# Molecular recognition between a minibinder and a gene transfer agent family protein

How does a small helical protein grip a surface that is mostly greasy but has charged groups at its edges? Nonpolar side chains must fit closely enough to exclude water, while polar groups that lose their water need new partners. The site here, on a gene transfer agent family protein from Hyphomicrobiales, presents leucine, valine, methionine and aromatic side chains, with glutamate and arginine nearby. All structures and outcomes below come from computation, and no affinity has been measured.

Target: MANRYRGEASLETPDGALTLRLSLDALARLETAFNVETLGALTETLVGGDLTAHQLQTVLLEALVAGGDVDRPKAEARLRQIGTPLTLRQAYVDLMRATFAP

Starting binder: MSYEDFREWVRFFILFLKFTFRGLRKKFPDSEEVERDYRIFKKIESYFENNPNLSEEELDELFKMQSKLFEKAMRFLEEN

The two are predicted to dock like this:
Amino acid sequence: MANRYRGEASLETPDGALTLRLSLDALARLETAFNVETLGALTETLVGGDLTAHQLQTVLLEALVAGGDVDRPKAEARLRQIGTPLTLRQAYVDLMRATFAP
Amino acid sequence: MSYEDFREWVRFFILFLKFTFRGLRKKFPDSEEVERDYRIFKKIESYFENNPNLSEEELDELFKMQSKLFEKAMRFLEEN
Repeated sequence: MANRYRGEASLETPDGALTLRLSLDALARLETAFNVETLGALTETLVGGDLTAHQLQTVLLEALVAGGDVDRPKAEARLRQIGTPLTLRQAYVDLMRATFAP
Repeated sequence: MSYEDFREWVRFFILFLKFTFRGLRKKFPDSEEVERDYRIFKKIESYFENNPNLSEEELDELFKMQSKLFEKAMRFLEEN
């Protein structure tokens, strides 16, 4: 029952679709990356402001790693290949919808 | 996902909605729809905070209620 909530979105690339997933481990890594100390402070950052392109890239990187299709170096390479501000923003919105309204 | 992980996930969702409604109420202070949904959110938040030993089934019900509020908030933003 409870273990069925996976919250997976898809990032389309020229080489195929990659899984985006927001796991608790990804949230912990984002706390470190955004230099915040609490889940509340991280969540306020994710919701309360316009994320920069770099911040969007960081969120999507940790979500790709948690998705499990690619390791971190490959995830970084894929984001560099396809990452425009519009594409990153859409992937972020898709991830949030999948996370909260699966 | 373990029970403890699922409980933390529900807590994350509550935080996400908390800040979402803070923004909505600031941006649309006269919206009756936003205020009604905020009241529902506050009931969910209070129930979670006052009941530390919720069952998996009860946590699942809270998650579903939160998802409905999230979808309503997204539709509201799309329409306004």

The 80-residue binder meets the target mainly through helices 1 and 3. Each step makes one or more swaps in the incumbent, the best design so far, and is judged against it. Swaps always refer to binder residues.

1. S2L/W9N makes predicted binding much weaker. In the incumbent, W9 on helix 1 lies against target L22, S23, L24, L27 and T99, while loop residue S2 only grazes target N3. The variant has no reliable pose. Replacing a broad ring with a small amide is the likelier cause, although the swaps are not separated.

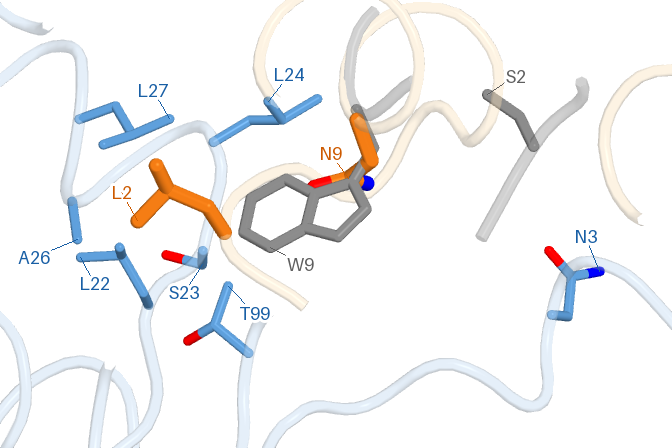
S2L/W9N laid onto the earlier pose near target N3, L22, L24, L27 and T99, with old side chains gray, new ones orange and target residues blue. Only one of the repeated predictions is pictured each time, with dashes for its possible hydrogen bonds; the text goes by what most predictions agree on, which may be fewer bonds.

2. F63Y/S67N ranks lower. On helix 3, F63 rests on target Y5 and P102, and S67 hydrogen-bonds to the backbone of target F100. Both replacements make only glancing contact, so either the loosened packing or the lost bond could be responsible.

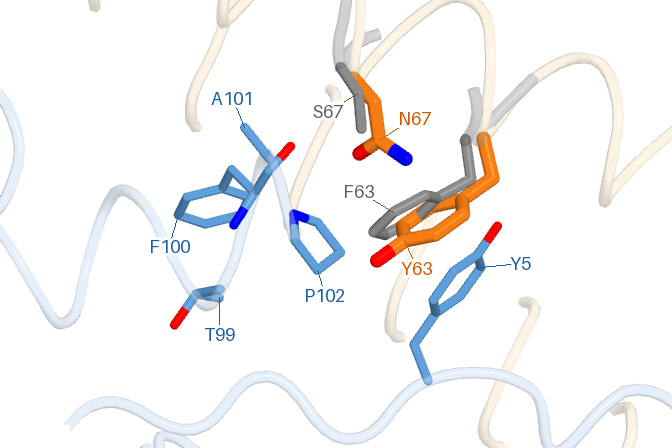
F63Y/S67N beside target Y5, F100 and P102.

3. E71D is predicted to diminish binding. E71 on helix 3 touches target A101, whereas aspartate finds no steady partner. The charge is unchanged, suggesting that the reach of the extra methylene matters.

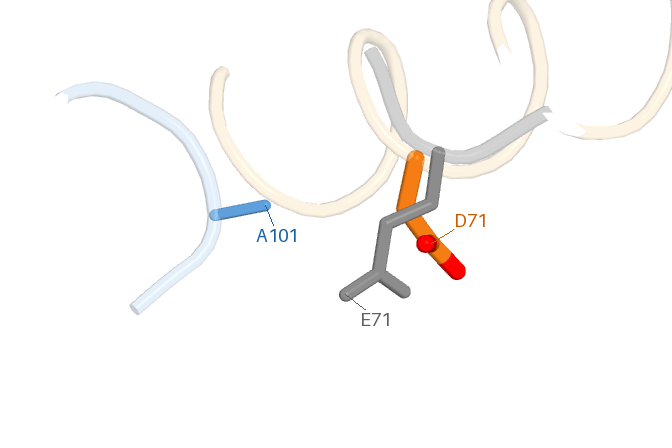
E71D beside target A101.

4. F16L comes out far behind in the prediction. From helix 1, F16 contacts target T43, V47, M96 and F100. Leucine keeps T43 and F100 but loses V47 and M96, and other contacts along the helix rearrange. It is probably too small to span this hollow.

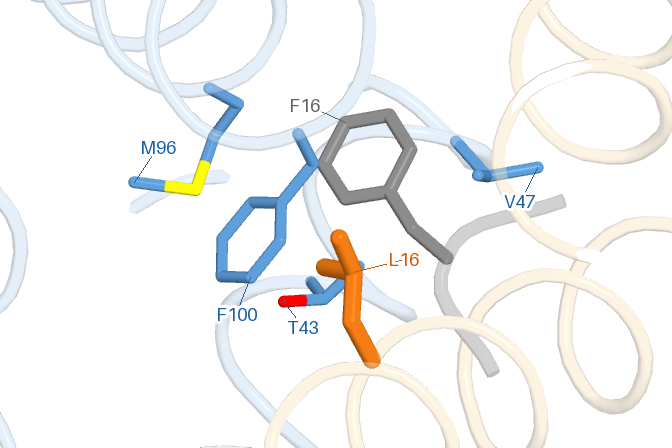
F16L among target T43, V47, M96 and F100.

5. With M74I, predicted binding is much weaker. M74 on helix 3 merely brushes target R97, yet the variant cannot be placed with confidence. So light a contact does not explain the result, though a β-branched side chain may fit the helix less well.

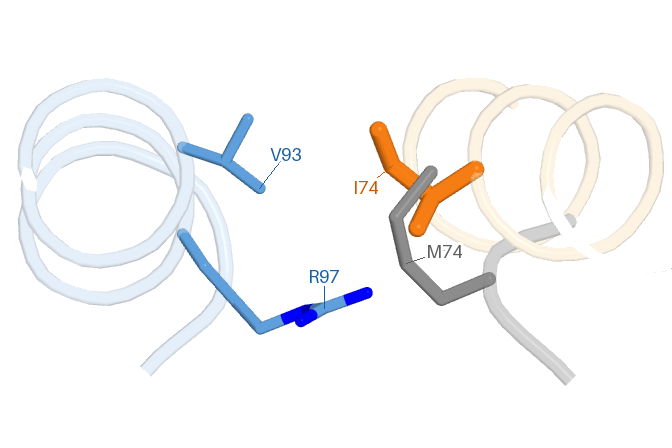
M74I near target V93 and R97.

6. F16I ranks far lower. No dependable pose remains to replace the ring's contacts with target T43, V47, M96 and F100. Taken with leucine, this suggests that hydrophobicity alone is insufficient at binder position 16.

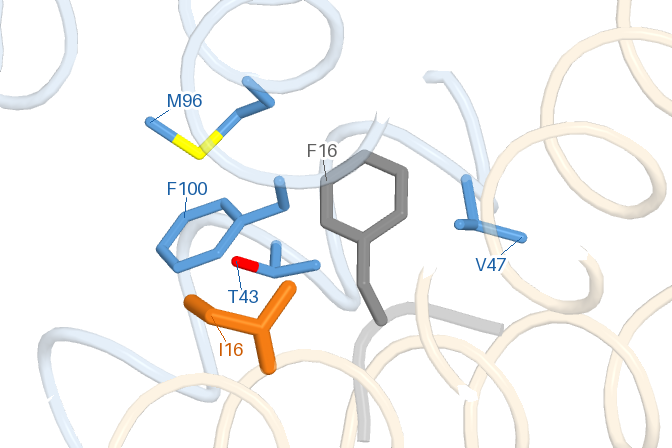
F16I among target T43, V47, M96 and F100.

7. R11K/T20V is predicted to diminish binding sharply. Both positions are on helix 1, where R11 only skims target L39 and T20 skims target V47. The variant's pose is uncertain, and these marginal contacts do not reveal why.

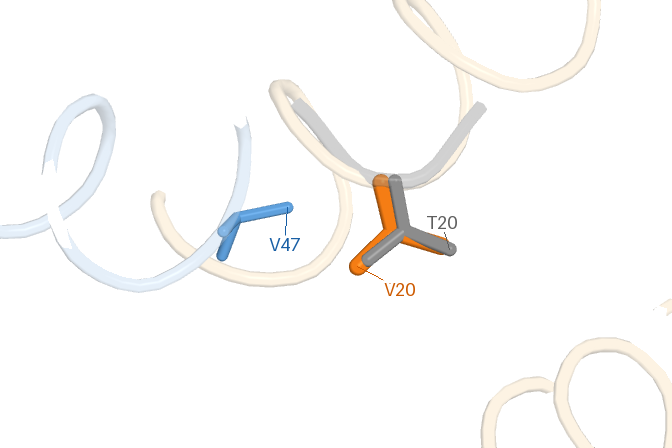
T20V beside target V47.

8. F19H/R22M comes out behind in the prediction. On helix 1, histidine preserves the packing of F19 against target T43, E44 and V47 and adds a hydrogen bond to the backbone of target G40. Methionine gives up the salt bridge from R22 to target E44. That loss may outweigh the new bond, but histidine could carry its own cost.

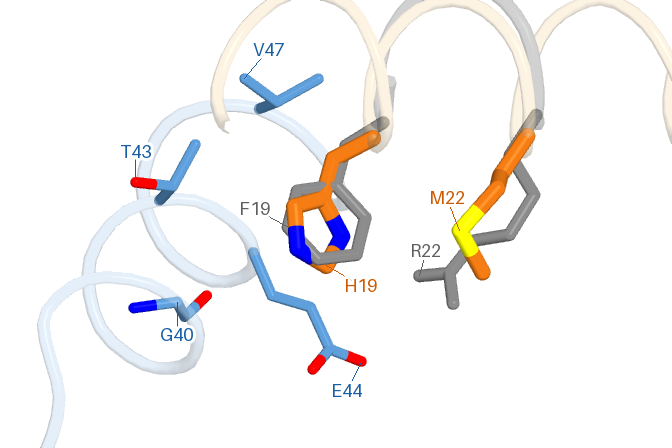
F19H/R22M near target G40, T43, E44 and V47.

9. For F13M/F70L, predicted binding is much weaker. F13 on helix 1 and F70 on helix 3 both touch target F100, and F70 also covers target M96, R97 and A101. The variant lacks a convincing pose. Removing both rings plausibly undermines the packing around target F100, though their separate shares are unknown.

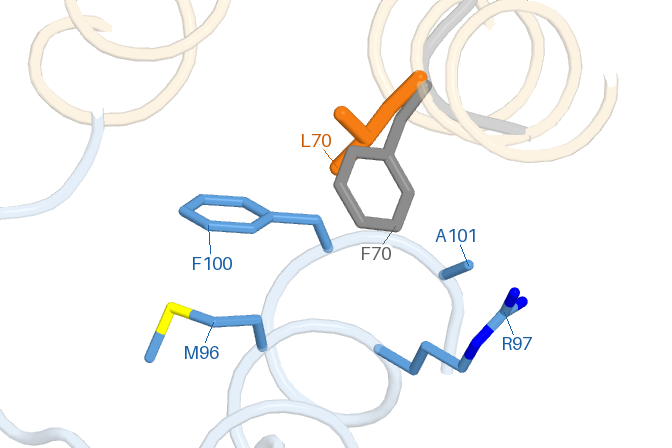
F70L laid onto the earlier pose, with target M96, R97, F100 and A101.

10. F19M/K72D ranks far lower. Methionine reaches target T43, E44 and V47 just as F19 does, and position 72 on helix 3 has no steady target contact before or after. Elsewhere, binder F12 loses target L22, and binder L15 loses target G40 and T43. Helix 1 seems less well seated, through either swap or both.

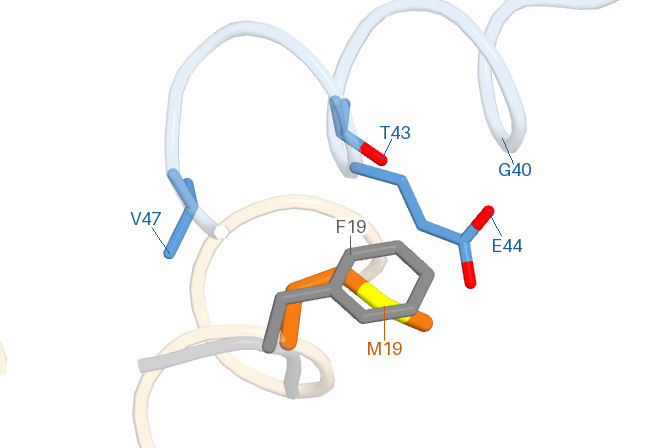
F19M near target G40, T43, E44 and V47.

11. F19Y falls far behind in the prediction. Tyrosine keeps the contacts with target T43, E44 and V47 and adds target G40, while binder M1 loses a backbone hydrogen bond to target N3. The contacts hardly account for so large a drop; the added hydroxyl may be poorly accommodated.

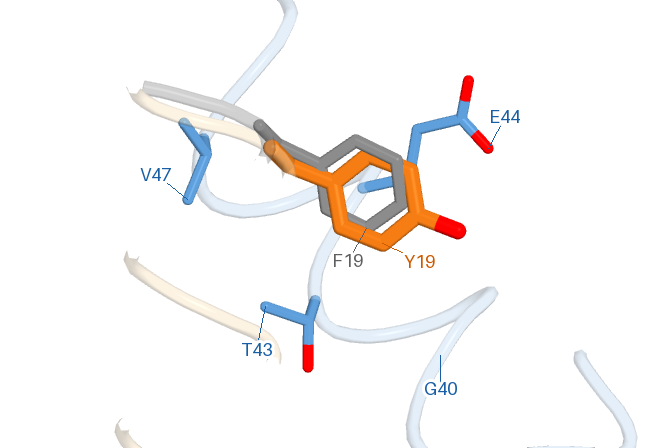
F19Y near target G40, T43, E44 and V47.

12. F13P/F63A is predicted to diminish binding greatly. The swaps remove the rings that meet target F100 and target Y5 and P102, respectively, and no trustworthy pose results. Proline can also disrupt helix 1 because it lacks a backbone NH. Either swap could be damaging.

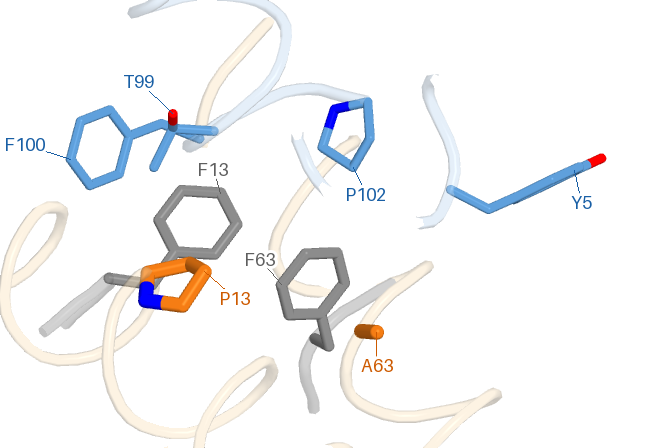
F13P/F63A with target Y5, T99, F100 and P102.

13. F12L leaves predicted binding much weaker. F12 extends from helix 1 to target L22, L27, L39, T43, L46 and F100, and with leucine the binder has no settled pose. This lone swap suggests that the pocket needs the breadth of a ring.

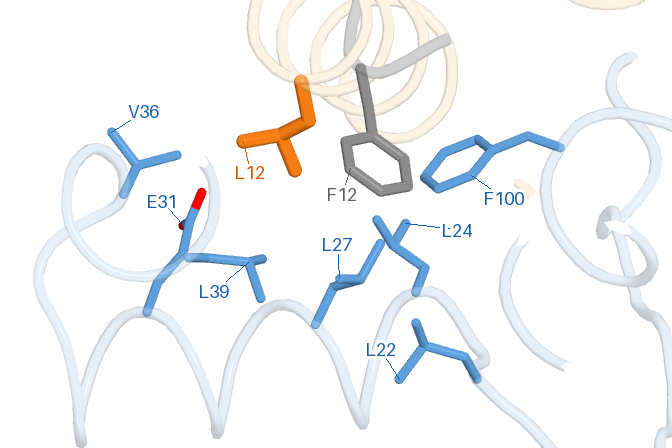
F12L among target L22, L27, L39 and F100.

14. F6M/F70M ranks lower. On helix 1, position 6 trades target A2 and Y5 for target M1. Position 70 retains target F100 but loses M96, R97 and A101, and binder F63 and E71 also shed contacts. Flexible methionines seem to cover less of this surface than rings, though neither swap is tested alone.

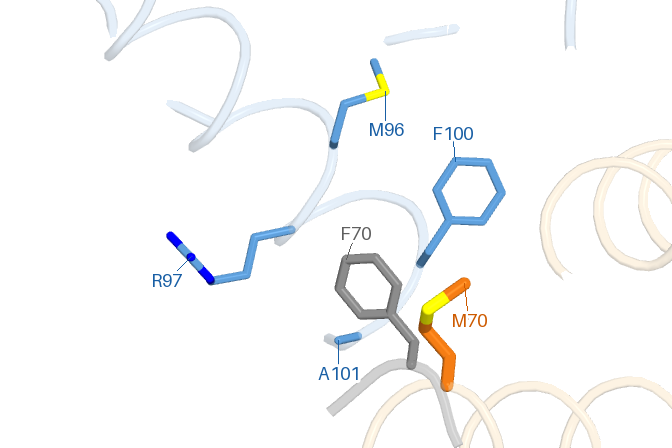
F70M beside target M96, R97, F100 and A101.

15. F63W/R75D is predicted to boost binding greatly, and the variant becomes the incumbent. Where F63 meets target Y5 and P102, tryptophan meets target R4, Y5 and F100. Position 75 on helix 3 makes no steady target contact in either form. The wider indole, bridging the target's two terminal regions, is an attractive explanation, but the charge reversal may contribute too.

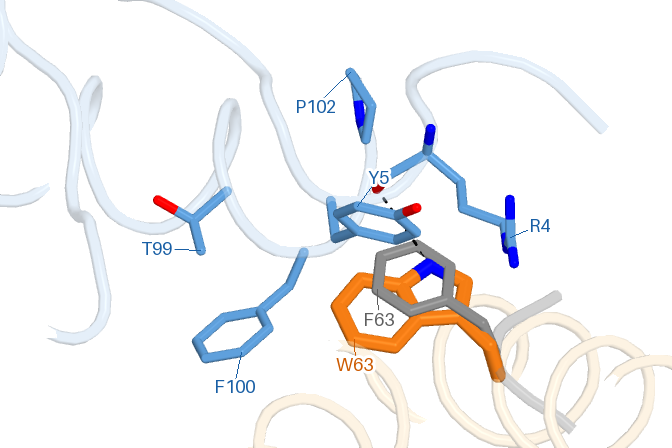
F63W among target R4, Y5, T99, F100 and P102.

16. L15H/F16L comes out far behind the new incumbent in the prediction. L15 on helix 1 lies against target L39, G40 and T43, whereas histidine holds no steady contact. Leucine at position 16 again misses target V47 and M96, and the pose shifts. Since F16L is costly alone in step 4, the part played by histidine is unclear.

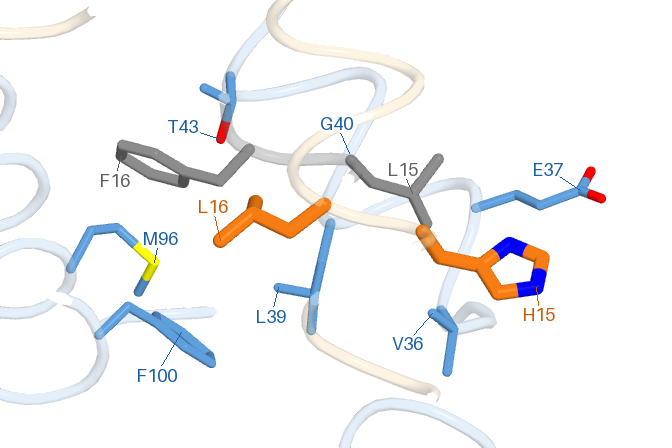
L15H/F16L near target L39, G40, T43, M96 and F100.

17. With F16W, predicted binding is stronger, and the swap is carried forward. Tryptophan retains target T43, V47, M96 and F100 and also reaches target L46, while binder W9 regains contact with target L27. Alongside the leucine and isoleucine results, this suggests a roomy hollow that a larger aromatic ring fills better.

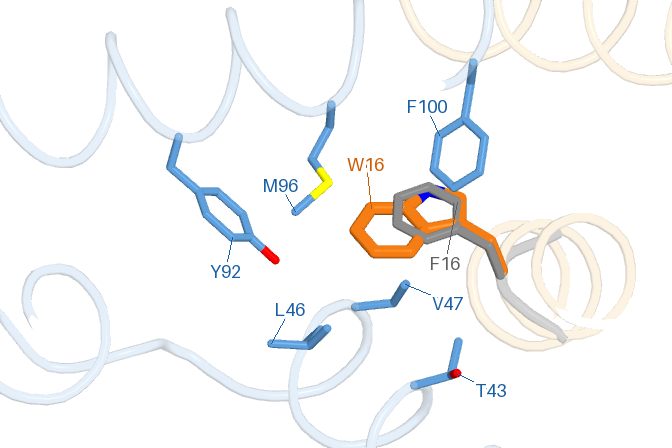
F16W among target T43, L46, V47, Y92, M96 and F100.

18. F12L/E56D ranks far lower. In the incumbent, F12 contacts target L27, L39, T43 and F100, and E56 on helix 3 touches target M1. The variant yields no reliable pose. F12L alone has the same effect in step 13, so little can be inferred about E56D.

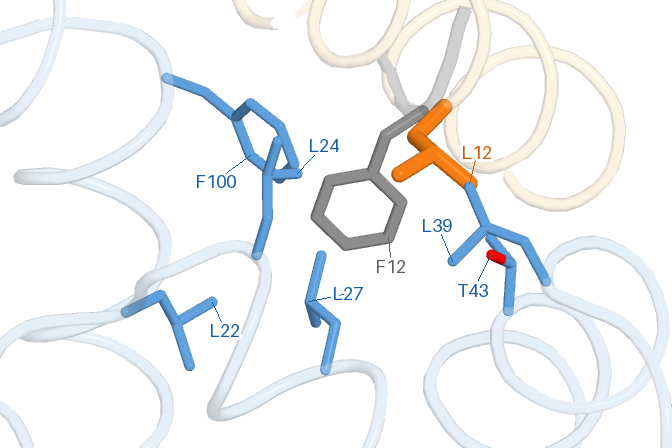
F12L laid onto the earlier pose, with target L22, L27, L39, T43 and F100.

The best design overall is that of step 17, which carries F16W/F63W/R75D. It ranks far higher than the starting binder, and its interface is predicted with confidence.

Final binder: MSYEDFREWVRFFILWLKFTFRGLRKKFPDSEEVERDYRIFKKIESYFENNPNLSEEELDELWKMQSKLFEKAMDFLEEN

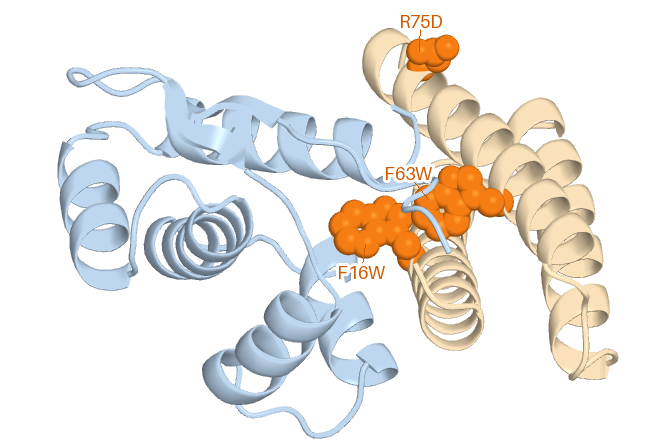
The final complex, with the target pale blue, the binder pale orange and side chains that differ from the start as orange spheres.

For this target, the predictions favor broad aromatic side chains gathered around target F100 and the nonpolar surface beside it. On binder helix 1, the clearest preferences are phenylalanine at 12, tryptophan at 16, and phenylalanine rather than tyrosine at 19. On helix 3, tryptophan at 63 against target Y5 and F100 is favored, at least together with aspartate at 75. Binder W9, F13, L15 and F70 complete the packing and seem worth keeping, although the evidence for them comes from paired swaps.

Around this core, the favored design pairs binder R22, D60 and E78 with target E44, R4 and R97, respectively, and binder S67 with the backbone of target F100; none of these is tested alone. The predictions also prefer glutamate to aspartate at binder position 71 and methionine to isoleucine at 74. They argue against shrinking the core rings to aliphatic side chains, and against assuming that a conservative swap at a lightly touching position is harmless.